The target was a Knr4/Smi1-like domain-containing protein from Bacteroidota.

Target sequence: MKVNEVIDLIKSTYPDSWFKEVNQEWIKEIESKYSELPKNLKTLYNQLGYGGIGPSHYAIHVLMEPEEIYDPLTAKELAGKLIVGDDFAGCCYAYDTQDNWQFGYIEHTGEFESLEGVYSDFIDFLRALATNEKE

Starting binder, a nanobody numbered sequentially along its chain: QVQLQESGGGLVQPGGSLRLSCAASGSGFKINGMGWYRQDPGKGRELVALINNAGKTYYAGSVKGRFTISRDNAKNTVYLEMSSLKPEDTAVYYCNAFLVDGDREFRYFWGQGTQVTVSS

Structure prediction before any mutation:
């Protein structure tokens, strides 16, 4: 499913959602510090932005660094994992910029787990969320 | 600027109960989630319990069935009811809040922590 089709599905399934424009200077700063974003993720930010789905069921984050969320010791172990999603119930979805932007999640224990073979990327996870097929 | 203030910690015997509170103060914020973490010296903070605006909750396996998180949206306050306390629950407990700051972006804030000590 293309990114625009996932966006339309989210908006039709969760009409009470809210979204705001992404700060493009932050995207440039991230790309300078790490590397260029995956195409689908950049398209998601450009066409949808960030915000709350439903409006408090799930959050789309703009590549938050671990030190913005976790204590210093945990954040050090998560260096290079950038957070893109949060269900506010103990799991964050993230990309590992130090492993070719591999998609995965951070468990409540602070450990990163790859979602290779489960979801191709964050947009695929959002498709599953919007169809109640999420893992 | 948002400030989080914990209260309710203290010394309690095994099997006892405590109620922790965390109040968020400030203006122009919408709180999306609040919760509790705990920390032993020299280790990272472990998630204990979370609650979001929709009422979705999470409990660490070690506290499930013994701890209850609840929220008073009118007061921007989260509570942790702790019962059947064990020596292993001894830690500094930190409040955490996840909120939208005005019209910009999500932010996470931490309290200063409150000590819970379970010993005879």
């Amino acid at each position: 499913m293309k990114v625009n089709e996932v966006i339309d599905l989210i908006k039709s399934t969760y009409p009470d959602s809210w979204f705001k424009e992404v700060n493009q200077e932050w995207i440039k700063e991230i790309e300078s510090k790490y590397s260029e974003l995956p195409k689908n993720l950049k398209t998601l930010y450009n066409q949808l932005g960030y915000g709350g789905i439903g409006p408090s069921h799930y959050a789309i984050h703009v590549l938050m660094e671990p030190e913005e969320i976790y204590d210093p010791l945990t954040a050090k172990e998560l260096a290079g994992k950038l957070i893109v999603g949060d269900d506010f119930a103990g799991c964050c979805y993230a990309y590992d910029t130090q492993d070719n932007w591999q998609f995965g999640y951070i468990e409540h224990t602070g450990e990163f787990e790859s979602l290779e073979g489960v979801y191709s990327d964050f947009i695929d996870f959002l498709r599953a969320l919007a169809t109640n097929e999420k893992e | 600027q948002v400030q989080l203030q914990e209260s309710g910690g203290g010394l309690v015997q095994p099997g006892g109960s405590l109620r922790l509170s965390c109040a968020a103060s400030g203006s122009g914020f919408k709180i999306n989630g609040m919760g509790w973490y705990r920390q032993d010296p020299g280790k990272g903070r472990e998630l204990v319990a979370l609650i979001n605006n929709a009422g979705k909750t999470y409990y660490a396996g070690s506290v499930k069935g013994r701890f209850t998180i609840s929220r008073d949206n009118a007061k921007n306050t989260v509570y942790l009811e702790m019962s059947s306390l064990k020596p292993e629950d001894t830690a500094v407990y930190y409040c955490n809040a996840f909120l939208v700051d005005g019209d910009r972006e999500f932010r996470y804030f931490w309290g200063q922590g409150t000590q819970v000590t379970v010993s005879s």

Every structure and binding effect here, however plausible, was computed rather than measured.

## Candidate 1

We begin with Y to W at position 58, in the binder's CDR2. What this mutation did, basically, was leave predicted binding where it had been. Neither version could be placed reliably on the target, so there were no contacts to interpret. The starting sequence remained the working design.

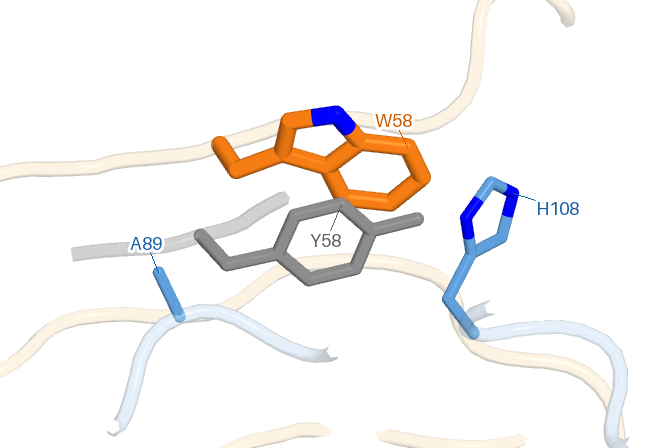
Y to W at position 58 near target A89 and H108, with the old side chain gray, the new one orange and target residues blue, as in all the close-ups. In every panel, a dashed line is a polar contact in that particular model; the description keeps to bonds found in a majority of the models.

## Candidate 2

Next came Y to N at position 108, in CDR3. Bearing this mutation, the binder was predicted to bind less strongly. Its placement was uncertain both before and after, so contacts could not explain the drop. The tyrosine stayed.

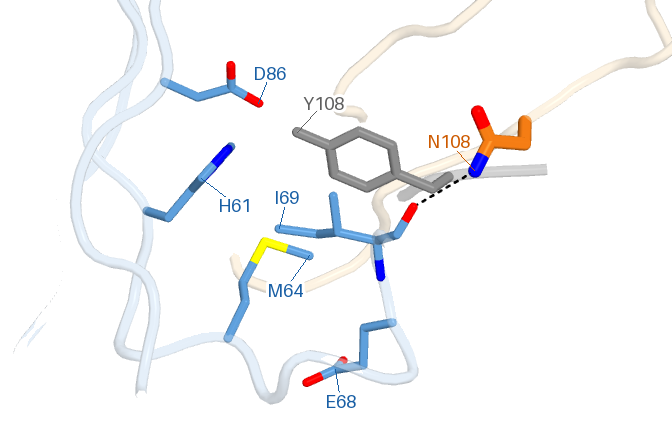
Y to N at position 108, with target H61, M64, E68, I69 and D86.

## Candidate 3

Then came R to L at position 104, also in CDR3. This variant was predicted to associate with the target far more readily than the working design. A well-defined complex now emerged, with the leucine resting against target W18 and K20, both in strand structure.

Why might leucine suit that spot? A tryptophan ring and the hydrocarbon stem of a lysine offer a greasy surface, whereas arginine would have brought its positive charge close to the lysine's. This candidate became the working design.

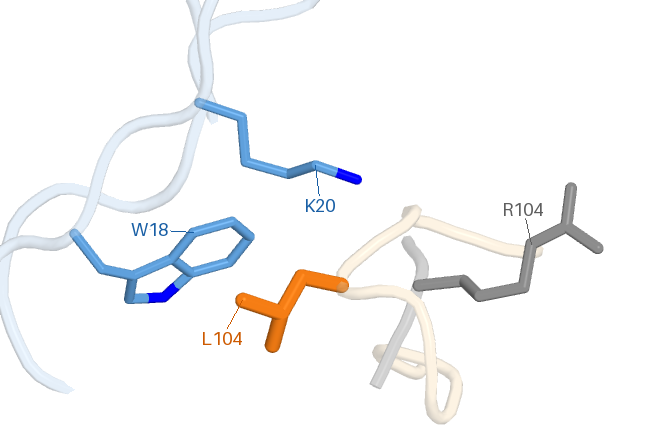
R to L at position 104 beside target W18 and K20, with the old binder laid onto the new pose.

## Candidate 4

In CDR1, the mutation was N to Y at position 32. After it, the modelled binder likely held on far more loosely. The asparagine had hydrogen-bonded to target S56, and the tyrosine lay against target F88 instead. Elsewhere, binder L47 lost its backbone-to-backbone hydrogen bond with target H108, and binder Y108 came away from target H61. The large ring may have pushed the binder out of register, and it was not kept.

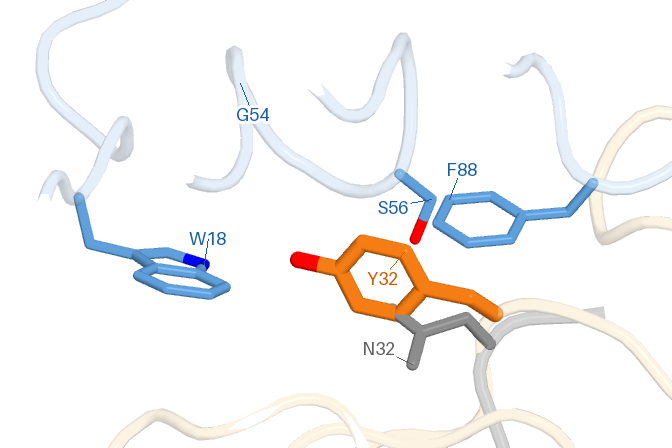
N to Y at position 32, with target W18, G54, S56 and F88.

## Candidate 5

In CDR2, the mutation was N to R at position 52. The prediction flagged a large possible loss of affinity. The asparagine had only grazed target S56, while the arginine hydrogen-bonded to that residue's backbone and leaned on target F88. The backbone of binder R45 also gained a hydrogen bond to target T74.

But binder N53 lost its hydrogen bond to S56, and binder Y108 left target M64. Making room for the long side chain seems to have cost more than its new contacts repaid, so N52 stayed.

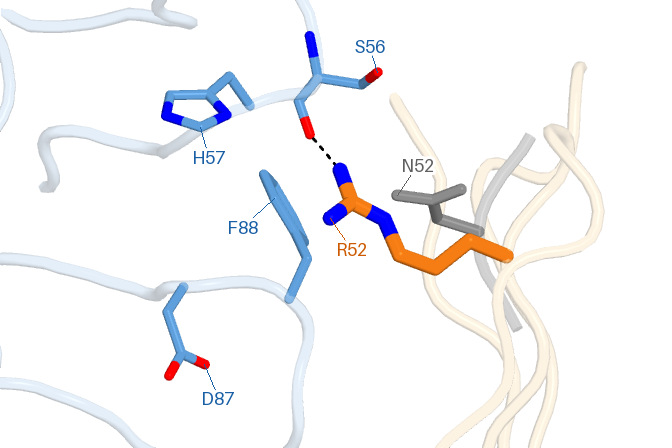
N to R at position 52, with target S56, H57, D87 and F88.

## Candidate 6

Back in CDR3 came F to V at position 106. In its presence, predicted binding appeared greatly diminished. The phenylalanine had nestled among target W18, G51, A59, H61 and F88, and with valine the complex no longer settled into a dependable arrangement. Small residues such as glycine and alanine leave room for a ring, and valine was probably too short to fill it. F106 was retained.

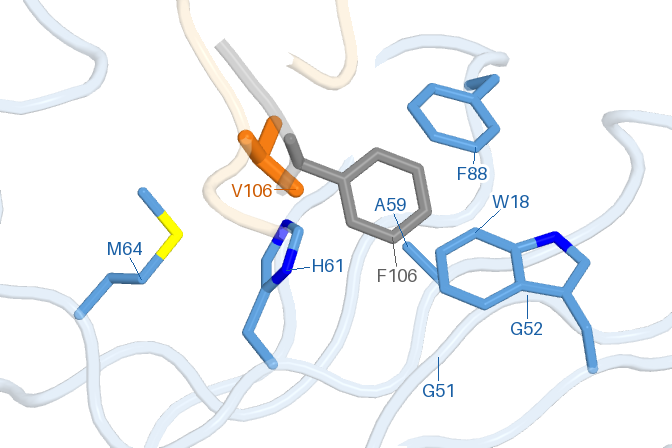
F to V at position 106, with the variant laid onto the earlier pose among target W18, G51, G52, A59, H61, M64 and F88.

## Candidate 7

Here the mutation was Y to K at position 108 of CDR3. What it did was sharply reduce predicted binding. The tyrosine had hydrogen-bonded to target H61 and D86 while pressing against those residues, M64 and I69. With lysine, the binder had no reliable placement. You might expect a positive charge to suit D86, but a flexible chain presumably could not replace a flat ring with a polar tip. The working design stood.

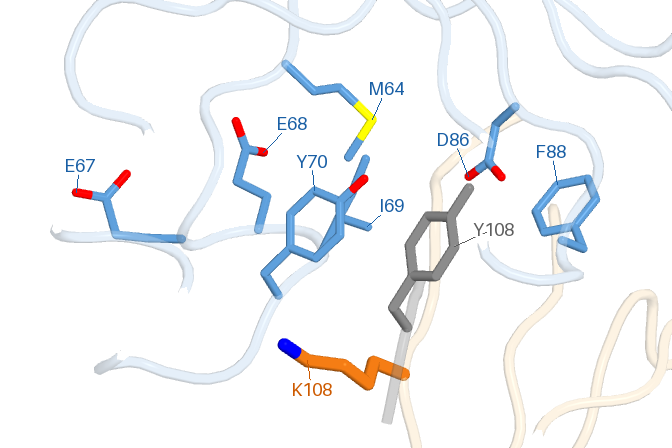
Y to K at position 108, with target M64, E67, E68, I69, Y70, D86 and F88.

## Candidate 8

Next came E to V at position 105, in CDR3. Bearing the valine, the binder was expected to bind less strongly. The glutamate had formed a salt bridge with target K20, and had both hydrogen-bonded to and rested on target Y50. Valine made no lasting contact.

Binder N52 gained contact with target F88 and binder F98 with target H61, while binder Y108 lost its packing against H61. The simplest reading is that the missing charge pair and hydrogen bond mattered most. E105 stayed.

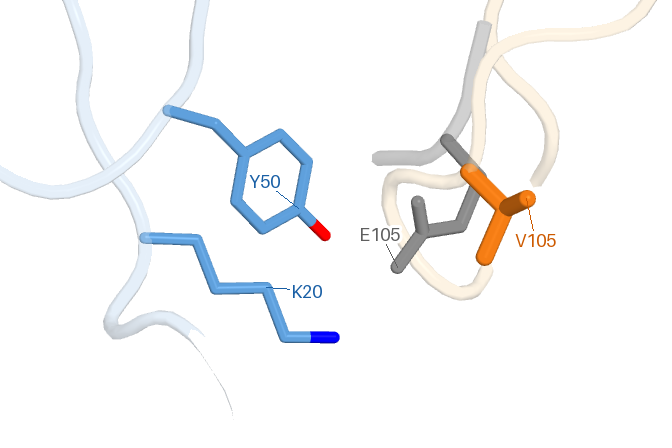
E to V at position 105, with target K20 and Y50.

## Candidate 9

Then came Y to H at position 108, in CDR3. This variant was predicted to associate far less readily than the working design. Where tyrosine had linked target H61 and D86 and covered M64 and I69, histidine left the binder's position unresolved. Histidine is aromatic and can hydrogen-bond, but it may be too short and polar to do both jobs here. It was set aside.

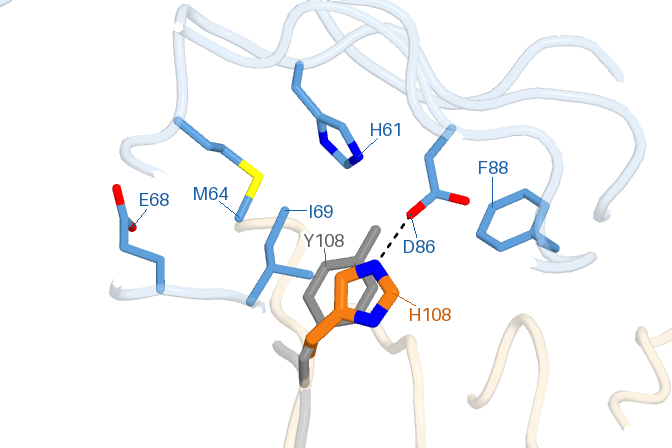
Y to H at position 108, with target H61, M64, E68, I69, D86 and F88.

## Candidate 10

Still in CDR3, the mutation was V to L at position 100. After it, the modelled binder likely bound much more loosely. Both side chains lay against target W18, and the only loss was the backbone hydrogen bond between binder L47 and target H108. The longer side chain may have nudged the binder, though the contacts hardly account for so large an effect. Valine remained.

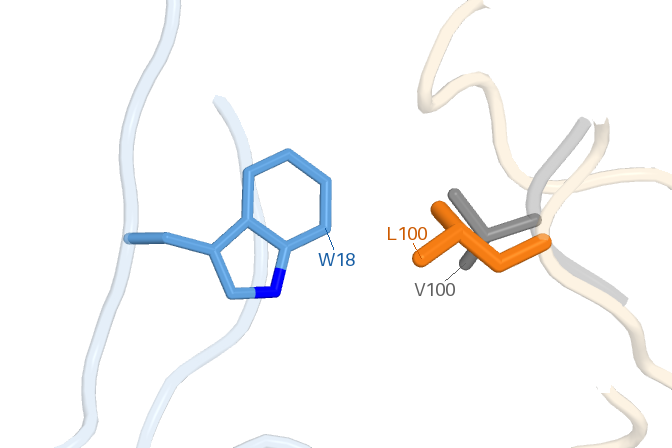
V to L at position 100, beside target W18.

## Candidate 11

Nearby in CDR3 came D to G at position 103. The prediction pointed to a large possible fall in affinity. The aspartate had hydrogen-bonded to target K20 through its backbone, and with glycine no trustworthy complex emerged. Glycine has the same backbone groups, so the aspartate side chain perhaps helped hold the loop in shape. The mutation was dropped.

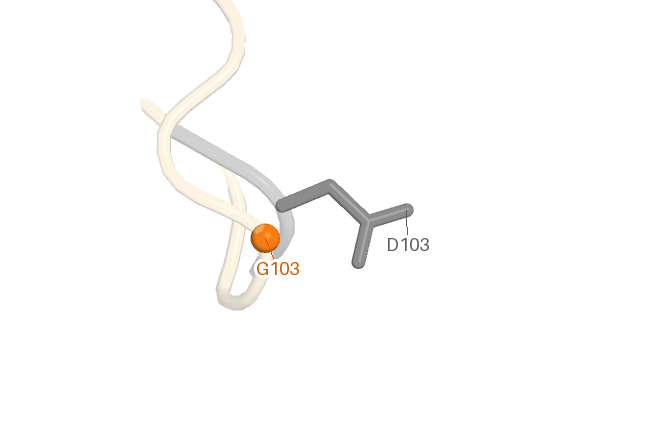
D to G at position 103, with no target residue close enough to be drawn.

## Candidate 12

Near the start of CDR3, the mutation was F to L at position 98. In its presence, predicted binding appeared enhanced. Both residues sat against target F88, and the differences lay elsewhere. Binder N52 gained a hydrogen bond to the backbone of target D87, along with contacts to F88 and A89. Binder N53 lost its bond to target S56, and binder F106 moved off F88.

The smaller leucine may have let this target loop sit more comfortably against the binder. It joined L104 in the working design.

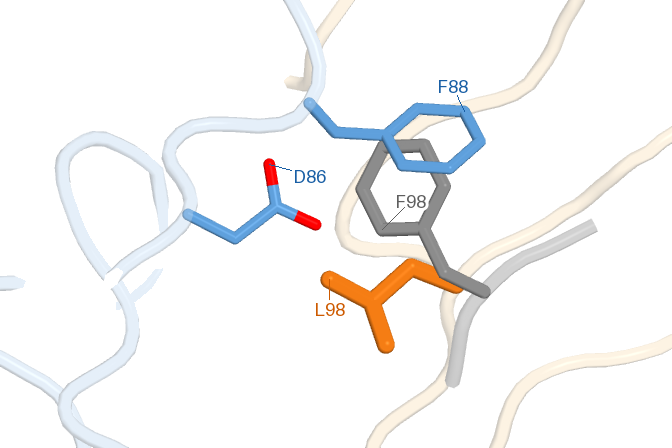
F to L at position 98, with target D86 and F88.

## Candidate 13

Next came D to Q at position 103, in CDR3. What this did was weaken predicted binding, even though the backbone hydrogen bond to target K20 survived. Binder N32 gained contact with target F88, binder L47 with target G90, and binder N53 regained its bond to target S56. Meanwhile, binder L50 left F88, and binder N52 lost its links to target D87 and A89.

Those trades give no clear explanation, but both glycine and glutamine fit the idea that aspartate supported the loop's shape. D103 stayed.

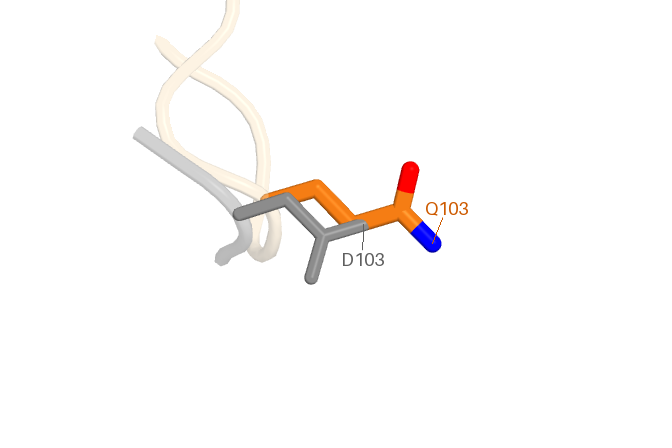
D to Q at position 103, with no target residue near enough to show.

## Candidate 14

Then came Y to F at position 108, in CDR3. Bearing this mutation, the binder was predicted to bind far less strongly. The ring still met target M64, I69 and F88, but the hydrogen bonds to target H61 and D86 vanished, as did the packing against H61. Binder W110 also came off target Y70. These two side chains differ only by a hydroxyl, which suggests that this group anchored the ring. Tyrosine was kept.

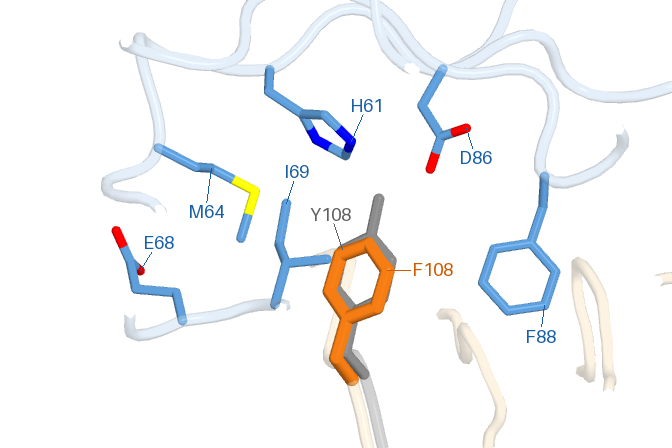
Y to F at position 108, with target H61, M64, E68, I69, D86 and F88.

## Candidate 15

Y to K at position 108 came up again, now with L98 in the binder. The variant was predicted to associate far less readily than the working design. Tyrosine had bonded to target H61 and D86 and lain against H61, M64, I69 and F88, while lysine once more gave no dependable placement. The site apparently still needed both ring and hydroxyl, and Y108 remained.

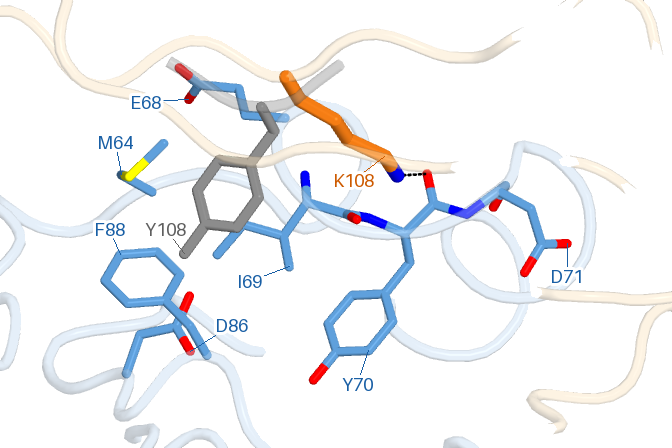
Y to K at position 108, with target M64, E68, I69, Y70, D71, D86 and F88.

## Candidate 16

In CDR1, the mutation was G to Y at position 33. After it, the modelled binder likely held on more tightly. Glycine had only brushed target F88, whereas tyrosine lay against F88 and D86 and hydrogen-bonded to D86. Binder N32 also reached F88, while binder L50 and N52 left it and N52 lost its bond to target D87.

The tyrosine plausibly filled an empty space, offering a ring to the aromatic residue and a hydrogen-bond donor to the acidic one. It was carried into the working design.

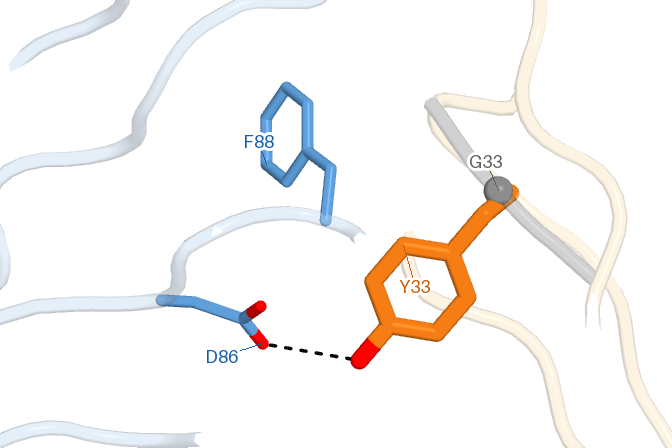
G to Y at position 33, with target D86 and F88.

## Candidate 17

In CDR2, the mutation was A to L at position 54. The prediction suggested little or no change in affinity. Alanine had skimmed target S56, and leucine made fuller contact with it. Binder F106 gained contacts with target G52 and F88, while binder W110 lost target Y70. A small polar serine probably offered leucine little to bury, and the working design kept its alanine.

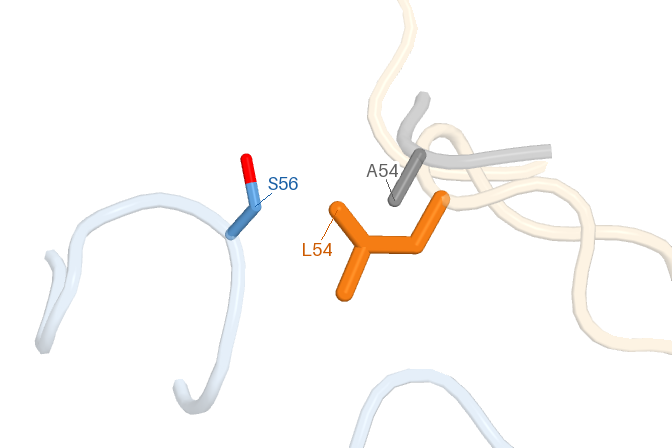
A to L at position 54, beside target S56.

## What this target wants

The best design overall carried R to L at position 104, F to L at position 98 and G to Y at position 33. It had a well-defined modelled interface and was predicted to bind far better than the start.

Final sequence: QVQLQESGGGLVQPGGSLRLSCAASGSGFKINYMGWYRQDPGKGRELVALINNAGKTYYAGSVKGRFTISRDNAKNTVYLEMSSLKPEDTAVYYCNALLVDGDLEFRYFWGQGTQVTVSS

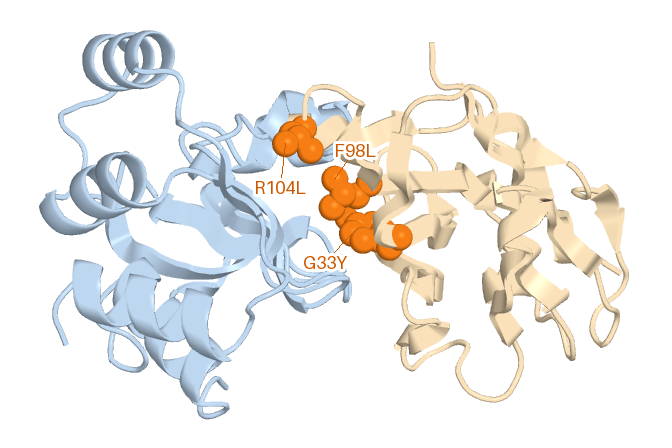
The whole final complex, with the target pale blue, the binder pale orange and the side chains that differ from the start as orange spheres.

The predictions favored an interface carried mainly by CDR3. Around target W18 and K20, they preferred leucine at binder position 104, the compact valine at 100, aspartate at 103, and glutamate at 105 to pair with K20 and bond to target Y50. They wanted a large ring at 106, between target W18 and H61, and tyrosine at 108, with its ring against target M64 and I69 and its hydroxyl available to H61 and D86.

Around target D86 and F88, they favored leucine at binder position 98 and tyrosine at 33. Supporting hydrogen bonds ran from binder N53 to target P55 and S56, and from the binder's framework residues R45, L47 and W110 to target D71, H108 and I69, respectively.

The predictions argued against arginine at binder position 104, extra bulk at 32, 52 or 100, shrinking F106, removing the acids at 103 and 105, and every replacement tried for Y108. New contacts alone were a poor guide, and the modelled gains came where a side chain suited its patch of target while the CDR3 anchors stayed in place.